# Antibody replacements against a bacterial cupin protein

The surface this antibody covers is made mostly of loops: one stretch near the start of the target chain and another near its end. The target is a bacterial cupin domain-containing protein, and the binder is an Fv, a pair of heavy and light variable domains. Structures are modelled, and every verdict on binding comes from computation, not measurement.

Target sequence: MEKRNIFVHNIIESKEEVFEKIISDKNFFVERIISSGQRSAEGFWYNQEQSEWVIVLQGNAKIEFEDDVILELNVGDYVLIPPHKKHRVIETSQIEKTIWLAIHYFTDK

Starting antibody: VH: QVQLQQSGPDVVRPGVSVKISCKGSGYTFTDYLIHWVKQSHAKSLEWIGVISTDSGETKYNQKFKGKAAITVDKSSSTAYLELARLTSEDSAIYYCASGEDPETLDYWGQGTSVTVSS VL: DIVLTQSPATLSVTPGDSVSLSCRASQTIGNVLHWYQQKSHESPRLLIKYASTRVSGIPSRFSGSGSGTDFTLSINSVETEDFGMYFCQQYLLSPMTFGAGTKLELK

Predicted complex (target, then binder):
């Protein structure tokens, strides 16, 4: 077993958010997301088949949902995004990297 | 060319405040963060905090909370460091420094000497 | 806070010597370690970012290496203009911290 630290990264420059899968399995995956002040492109919406539980571990962000709901997330804040709930990131911290941990899982229907 | 021009040296009495300016030129001011760094004993460097010149978002070293206040005036392309209730321990050179990347200090002002004398 | 420990405190050398300056972090910081030079009566200058990336305009005799907790700044064939203080710095985690510095001086 090897200890790792979710805050440690080797990112030099990035125009896009950086995604790293930590755990990948048949019915779920866990990923770390690092934002460096990015926001989703204008007109872009995530629309995904899986549920997503996501927490902010460092930094801050704003997530916009299709129904004009905006959630501000600070360290320790999390949200569960149901399948097919359209969302996008409209703001991440400009003074530090925002580090997210996301758990994605598939619900049988 | 990125240039950070700081206000001149201050000699002040204990207990008063001082406000140091840092004017950016040669670039789009809101594209870069402004950090403030204290250098005492001519060698020791301490980070005071950072401000986004675009949003005004700030973060401080906990050691300087209640001592330092960082602000920005976009219209004059100037960031400020205010130091409150000065003591002899606040005597130092204070630098502003800039970088697009929040993790590096690519450009530095010339430094502002603050001397607290009784 | 992440503590950066630089060694040695002072290096006395003759121009033409090659030297290595050490910076050790109190916990792993990946490659998020940057090196600065400060000459007498000057502001610091960024030399190396992210452990090994030389900033544009910095002479090729400067190089950086390391990852995790142990980092090295190397100067191959020191020139008289290289004398001064060298600092390492991290901002992987708040607060941003600096090492106490290594003074490079004429023997």
């Amino acid at each position: 077993m090897e200890k790792r630290n979710i805050f440690v990264h080797n990112i030099i420059e990035s125009k896009e958010e950086v995604f790293e899968k930590i755990i990948s399995d048949k019915n779920f995956f866990v990923e770390r997301i690092i934002s460096s002040g990015q926001r989703s492109a204008e007109g872009f919406w995530y629309n995904q088949e899986q549920s997503e539980w996501v927490i902010v571990l460092q930094g801050n962000a704003k997530i916009e949902f299709e129904d004009d709901v905006i959630l501000e997330l600070n360290v320790g804040d999390y949200v569960l995004i149901p399948p097919h709930k359209k969302h996008r990131v409209i703001e991440t911290s400009q003074i530090e990297k925002t580090i997210w941990l996301a758990i994605h899982y598939f619900t049988d229907k | 060319q990125v240039q950070l021009q700081q206000s001149g040296p201050d000699v002040v009495r204990p207990g008063v405040s001082v406000k140091i300016s840092c004017k950016g030129s040669g670039y789009t001011f809101t594209d870069y963060l402004i950090h403030w760094v204290k250098q005492s004993h001519a060698k020791s460097l301490e980070w005071i905090g950072v401000i986004s010149t675009d949003s005004g978002e700030t973060k401080y070293n906990q050691k300087f909370k209640g001592k330092a206040a960082i602000t920005v005036d976009k219209s004059s392309s100037t960031a400020y460091l205010e130091l409150a209730r000065l003591t002899s321990e606040d005597s130092a050179i204070y630098y502003c420094a800039s970088g697009e990347d929040p993790e590096t200090l690519d450009y530095w002002g010339q430094g502002t000497s603050v001397t607290v004398s009784s | 806070d992440i503590v950066l420990t630089q060694s040695p405190a002072t290096l006395s050398v003759t121009p033409g010597d090659s030297v290595s300056l050490s910076c050790r972090a109190s916990q792993t910081i990946g490659n998020v370690l940057h090196w600065y030079q400060q000459k007498s009566h000057e502001s610091p200058r960024l030399l190396i970012k992210y452990a090994s990336t030389r900033v544009s305009g910095i002479p090729s005799r400067f190089s950086g290496s390391g990852s995790g907790t142990d980092f090295t700044l190397s100067i191959n064939s020191v020139e008289t203009e290289d004398f001064g203080m060298y600092f390492c710095q991290q901002y992987l985690l708040s607060p941003m911290t600096f090492g106490a510095g290594t003074k490079l001086e004429l023997k």

Numbering is sequential along each chain. Antibody residues are marked heavy or light, and unmarked residues are the target's. Each mutant is built on and compared with the working design, the best so far.

## Heavy S to Y at position 52, light L to Y at position 92

What happens when tyrosines enter CDR-H2 and CDR-L3?

Result: Predicted affinity falls sharply. Heavy S52 was hydrogen bonded to Q94, and light L92 lay against F7, V8 and H9. The mutant cannot be placed reliably, so its contacts are unknown. Either ring may be too bulky.

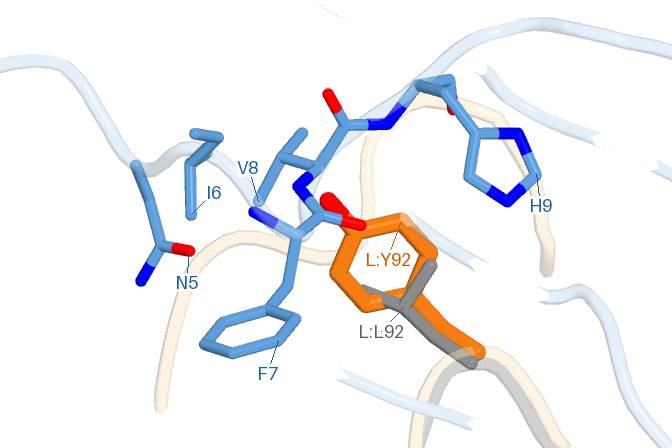
Light L to Y at position 92 is overlaid on the earlier pose near F7, V8 and H9, with the old side chain gray, the new orange and the target blue. Each close-up shows one of several predicted models, with close polar atoms joined by dashes; the text goes by what most predictions agree on, which may be fewer bonds.

## Heavy S to Y at position 52, light Y to F at position 91 and L to I at position 93

How does the same heavy tyrosine fare with conservative CDR-L3 replacements?

Result: Predicted binding is again greatly reduced, with no trustworthy pose. Light Y91 only grazed I95, while light L93 rested on F7. The shared heavy tyrosine is the natural suspect, though it is never tested alone.

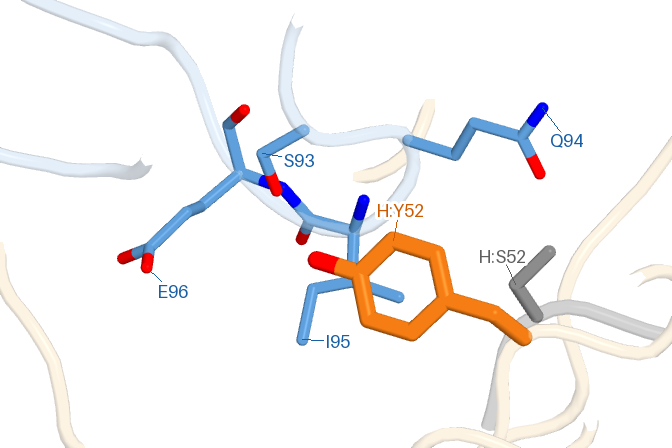
Heavy S to Y at position 52 is overlaid on the earlier pose beside S93 to E96.

## Heavy I to M at position 34 and T to P at position 53

Do these replacements in CDR-H1 and CDR-H2 matter?

Result: Predicted binding is essentially unchanged. Neither position keeps contact with the target before or after, which probably explains the tolerance. The starting antibody remains the working design.

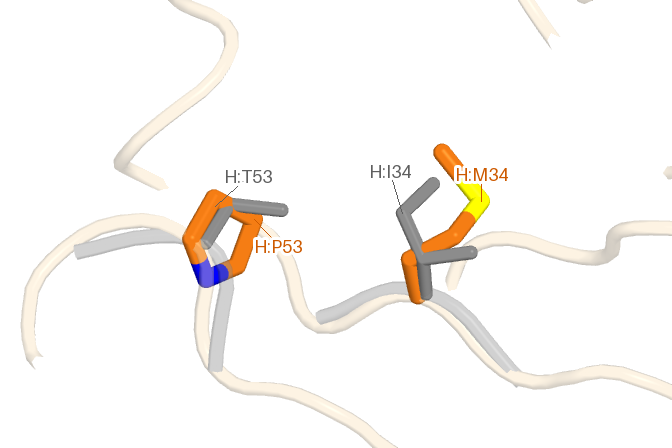
Heavy I to M at position 34 and T to P at position 53 appear with no target residue close enough to draw.

## Heavy P to M at position 102, light L to N at position 92 and M to L at position 96

What comes of altering both CDR3 loops?

Result: Predicted affinity rises, and all three replacements enter the working design. Heavy P102 covered I95 and E96; the longer, flexible methionine also reaches S36, Q94 and K97. Light N92 gives up most of the leucine's packing, light position 96 stays clear of the target, and light V32 gains contact with H9. The methionine's reach is a plausible cause, though not isolated.

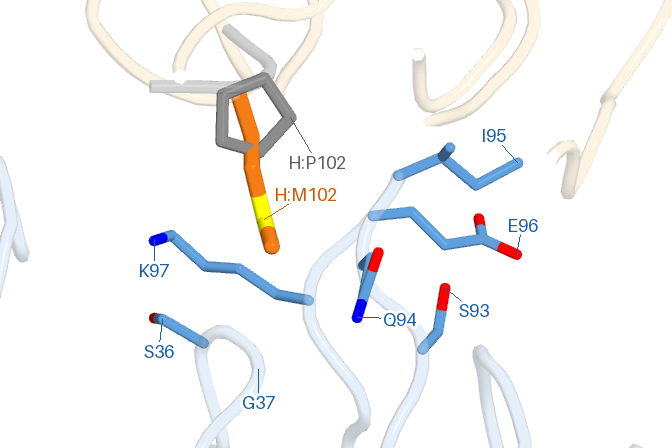
Heavy P to M at position 102 is shown with S36, G37 and S93 to K97.

## Light I to K at position 29 and L to I at position 93

What do a charge in CDR-L1 and a reshaped side chain in CDR-L3 do?

Result: Predicted affinity holds about level, and neither is kept. Light K29 skims V8 and H9 as isoleucine did. Light I93 loses the packing on F7, and H9 trades contacts with heavy E103 and light V32 for a hydrogen bond to light N92. Gains elsewhere may offset the losses.

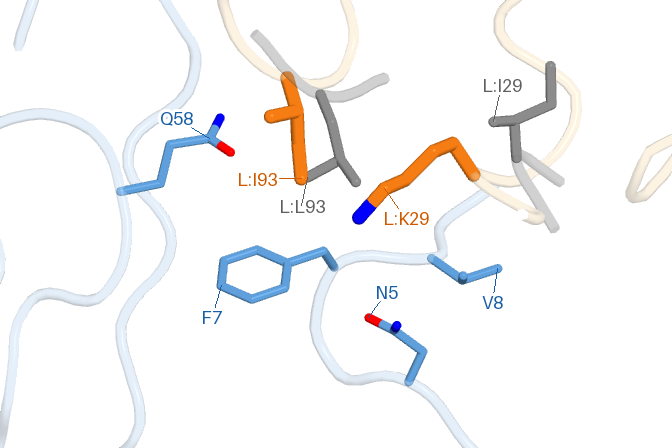
Light I to K at position 29 and L to I at position 93 are shown with N5, F7, V8 and Q58.

## Heavy I to F at position 51 and M to Y at position 102

How do aromatic rings fare in CDR-H2 and CDR-H3?

Result: Predicted binding is reduced, so both are dropped. Heavy position 51 stays marginal to I95. Heavy Y102 retains the methionine's packing and adds hydrogen bonds to the backbone of S36, G37 and S93, but H9 loses heavy E103 and light V32. The rigid ring may gain local bonds at the expense of the wider fit.

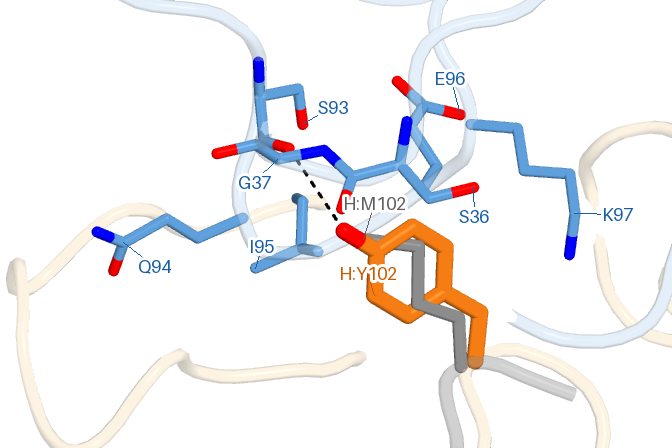
Heavy M to Y at position 102 is shown with S36, G37 and S93 to K97.

## Heavy D to N at position 101, light I to W at position 29

What if CDR-H3 loses a charge while CDR-L1 gains bulk?

Result: Predicted binding is about the same, and the working design stands. Heavy N101 removes a like-charge pairing with E13, while light W29 still only brushes V8 and H9. Light N92 gains a hydrogen bond to H9, but other contacts with H9 and Q94 lapse, perhaps cancelling any benefit.

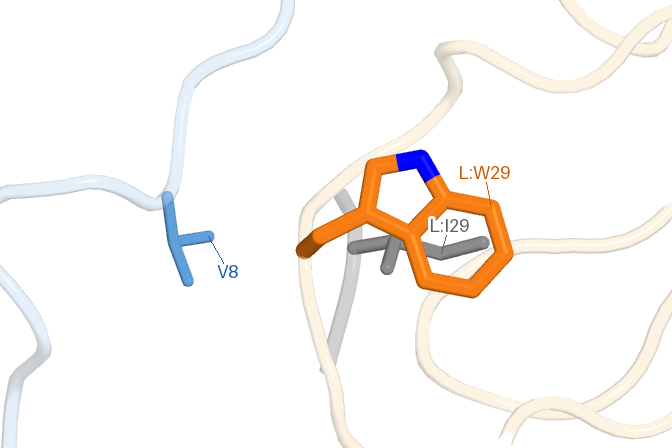
Light I to W at position 29 is shown beside V8.

## Heavy L to Y at position 33 and S to V at position 52, light Y to R at position 91

How do replacements surrounding Q94 and I95 play out?

Result: Predicted affinity falls steeply, and no dependable pose emerges. Heavy L33 in CDR-H1 packed against I95, with light Y91 at its fringe. Valine lacks the hydroxyl that heavy S52 offered Q94, and tyrosine or arginine could crowd I95. These possibilities cannot be separated.

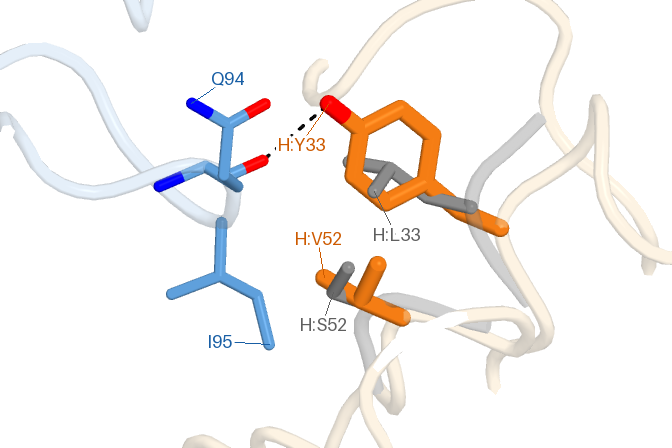
Heavy L to Y at position 33 and S to V at position 52 are shown with Q94 and I95.

## Heavy D to G at position 101, light Y to Q at position 91

What follows from trimming a side chain in each CDR3?

Result: Predicted affinity hardly moves, and neither is adopted. Glycine removes the charge near E13, and glutamine gives up a faint touch on I95. Removing that charge has again brought no net gain, suggesting the repulsion is minor.

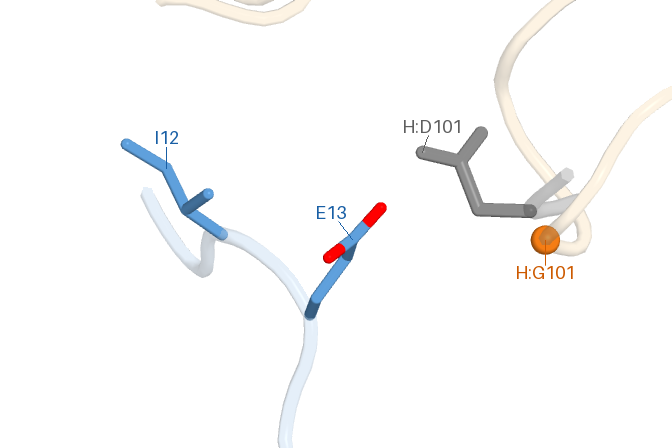
Heavy D to G at position 101 is shown near I12 and E13.

## Heavy F to S at position 29, light P to T at position 95

What do these polar replacements in CDR-H1 and CDR-L3 bring?

Result: Predicted binding is improved, and both join the working design. Neither position contacts the target steadily, before or after. Yet light Y91 now hydrogen bonds to the I95 backbone and light S94 to E96, while heavy K59 exchanges its E96 salt bridge for packing on I95. Removing proline may let CDR-L3 settle differently, though the heavy replacement could also contribute.

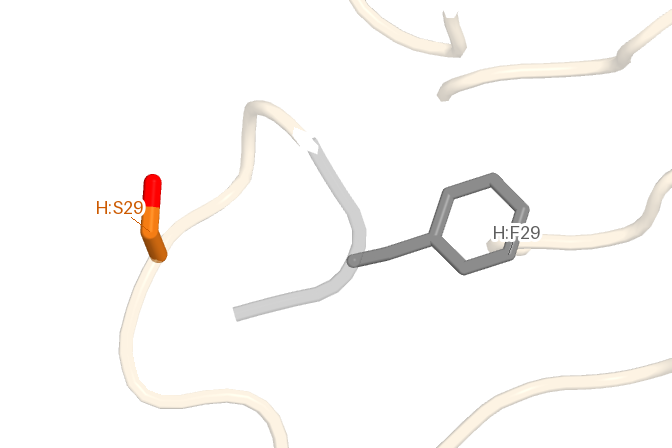
Heavy F to S at position 29 is shown with the old binder overlaid on the new pose and no target residue within drawing range.

## Heavy S to N at position 52 and M to P at position 102

What happens with an amide in CDR-H2 and proline back in CDR-H3?

Result: Predicted affinity falls, and the mutant is set aside. Heavy N52 packs on Q94 and bonds to its backbone, where serine had been making only light contact. Heavy P102 retreats to I95 and E96, and light Y91 shifts its hydrogen bond from I95 to E96. The loss fits a role for methionine's reach, without proving it.

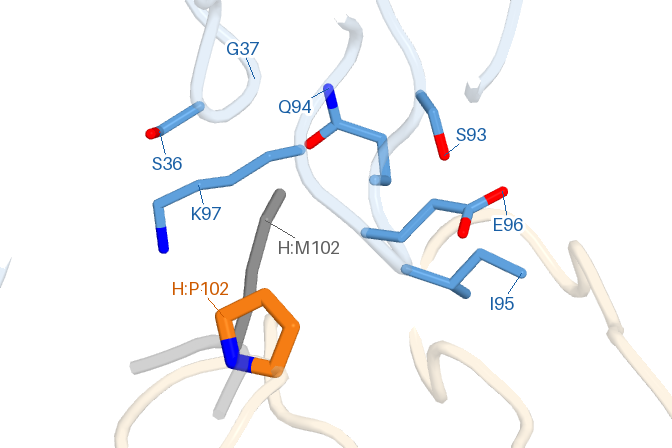
Heavy M to P at position 102 is shown with S36, G37 and S93 to K97.

## Light G to A at position 30 and Y to W at position 91

How do larger residues in CDR-L1 and CDR-L3 perform?

Result: Predicted binding is reduced, and neither carries forward. Light A30 adds packing on H9, but light W91 lacks tyrosine's hydroxyl and loses the bond to the I95 backbone. The bond from light S94 to E96 also goes. Those losses may outweigh the packing and the restored salt bridge from heavy K59.

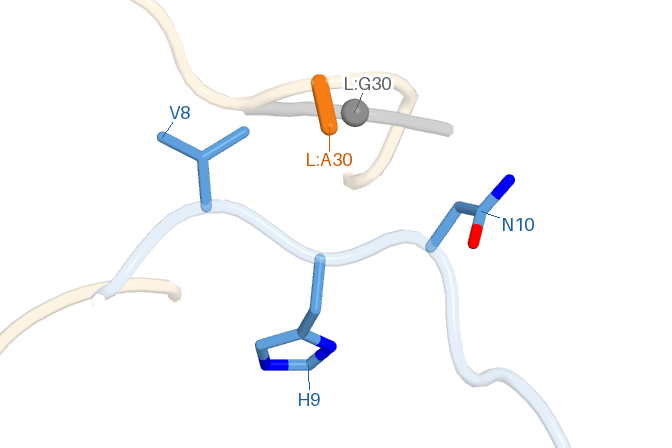
Light G to A at position 30 is shown with V8, H9 and N10.

## Heavy E to Y at position 57 and E to D at position 103

What is the effect of replacing glutamates in CDR-H2 and CDR-H3?

Result: There is a large fall in predicted affinity. Heavy E57 hydrogen bonded to N60, S93 and the Q94 backbone; tyrosine merely grazes E91 and I95, and heavy V50 loses I95 too. The shorter heavy D103 keeps the K97 salt bridge but not the packing. Losing the carboxylate network at heavy position 57 is the likelier cause.

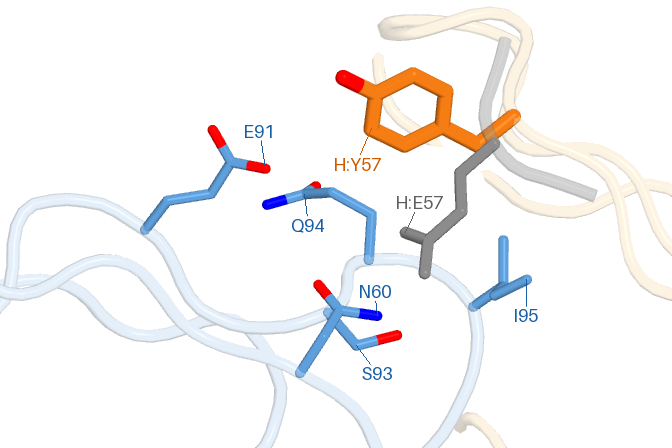
Heavy E to Y at position 57 is shown with N60, E91 and S93 to I95.

## Light G to T at position 30 and Y to V at position 50

How do branched side chains suit CDR-L1 and CDR-L2?

Result: Predicted binding is effectively unchanged, so the working design stays. Light T30 packs on V8 and H9 and bonds to the H9 backbone, contacts that glycine scarcely made. Light V50 still meets I12. However, light T28 loses V8 and light N31 loses its packing on N10, so contacts seem mainly redistributed.

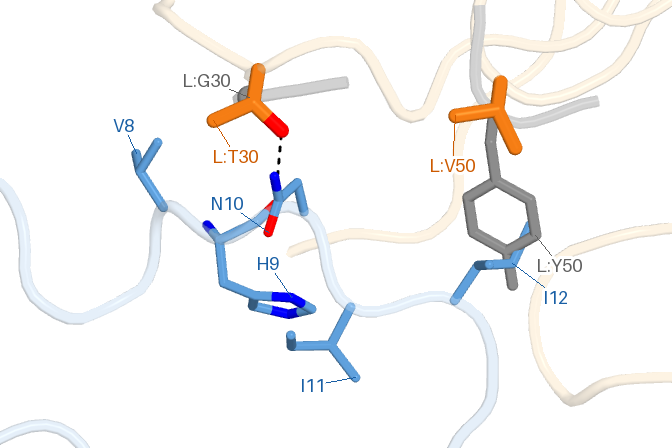
Light G to T at position 30 and Y to V at position 50 are shown with V8 to I12.

## Light I to L at position 29 and Y to T at position 50

What about leucine in CDR-L1 with threonine in CDR-L2?

Result: Predicted affinity rises, making this the working design. Light L29 remains peripheral. Light T50 keeps the contact with I12, heavy D101 and E103 now pack there too, and heavy K59 regains its E96 salt bridge. A smaller residue may admit CDR-H3, but valine also let heavy E103 in without a net gain, so size alone is an incomplete explanation.

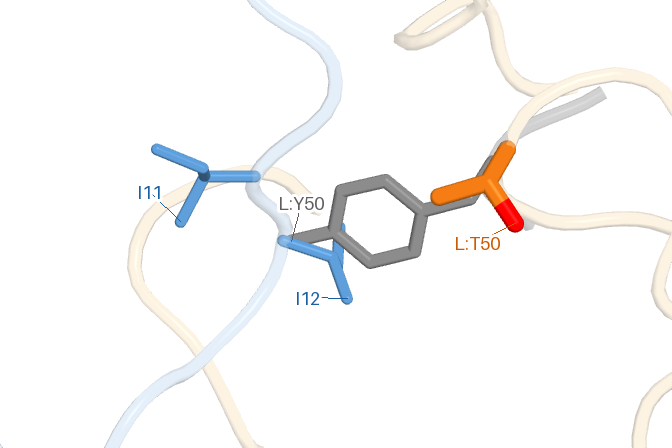
Light Y to T at position 50 is shown with I11 and I12.

## Light T to Y at position 28 and L to T at position 93

What does a ring in CDR-L1 do alongside a smaller CDR-L3 residue?

Result: Predicted binding is much reduced, and both are discarded. Light Y28 packs on V8 as threonine did. Light T93 loses the F7 packing and the leucine's backbone hydrogen bond to Q58, while light Y91 and S94 lose their bonds too. Since isoleucine earlier gave up F7 without a net cost, wider disturbance of CDR-L3 may matter more.

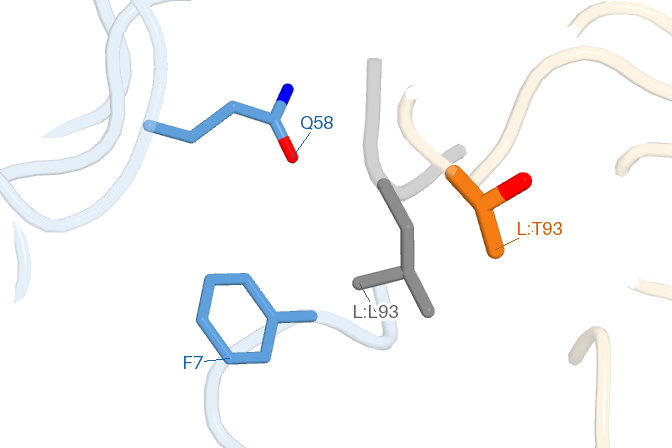
Light L to T at position 93 is shown with F7 and Q58.

## What does this target want from a binder?

The best design is the mutant that introduced light L29 and T50, with predicted binding far better than the start. It also carries heavy S29 and M102 and light N92, T95 and L96.

Final antibody: VH: QVQLQQSGPDVVRPGVSVKISCKGSGYTSTDYLIHWVKQSHAKSLEWIGVISTDSGETKYNQKFKGKAAITVDKSSSTAYLELARLTSEDSAIYYCASGEDMETLDYWGQGTSVTVSS VL: DIVLTQSPATLSVTPGDSVSLSCRASQTLGNVLHWYQQKSHESPRLLIKTASTRVSGIPSRFSGSGSGTDFTLSINSVETEDFGMYFCQQYNLSTLTFGAGTKLELK

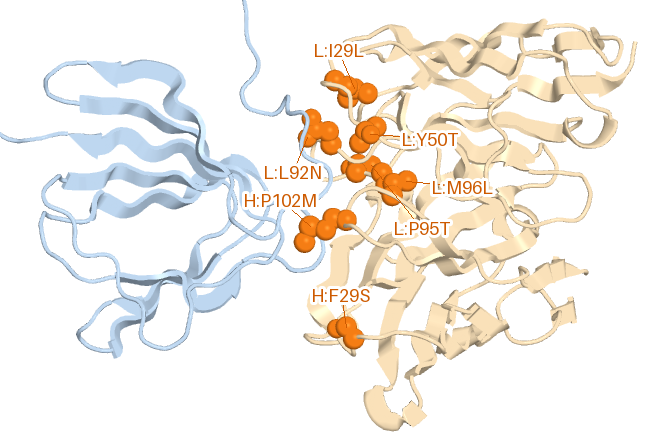
The final complex has the target in pale blue, the binder in pale orange and side chains that differ from the start as orange spheres.

Around S93 to K97, the predictions favor aliphatic heavy L33 and V50 against I95, small hydroxyl-bearing heavy S52 and S55 beside Q94, and flexible heavy M102 reaching S36. They favor heavy E57 for its hydrogen bonds, with heavy K59 and E103 supplying opposite charges for E96 and K97. Light Y91 and S94 add hydroxyl bonds to this loop.

Along F7 to I12, the preferred model has light L93 on F7, polar light N92 at the F7 backbone, and compact light T28, N31, V32 and T50 following the surface.

The predictions argue against bulk at heavy position 52, losing the glutamate at heavy position 57, and disturbing the hydrogen bonds of CDR-L3. Extra local contacts do not reliably raise predicted affinity. Because replacements were tested in groups, each individual preference remains an inference.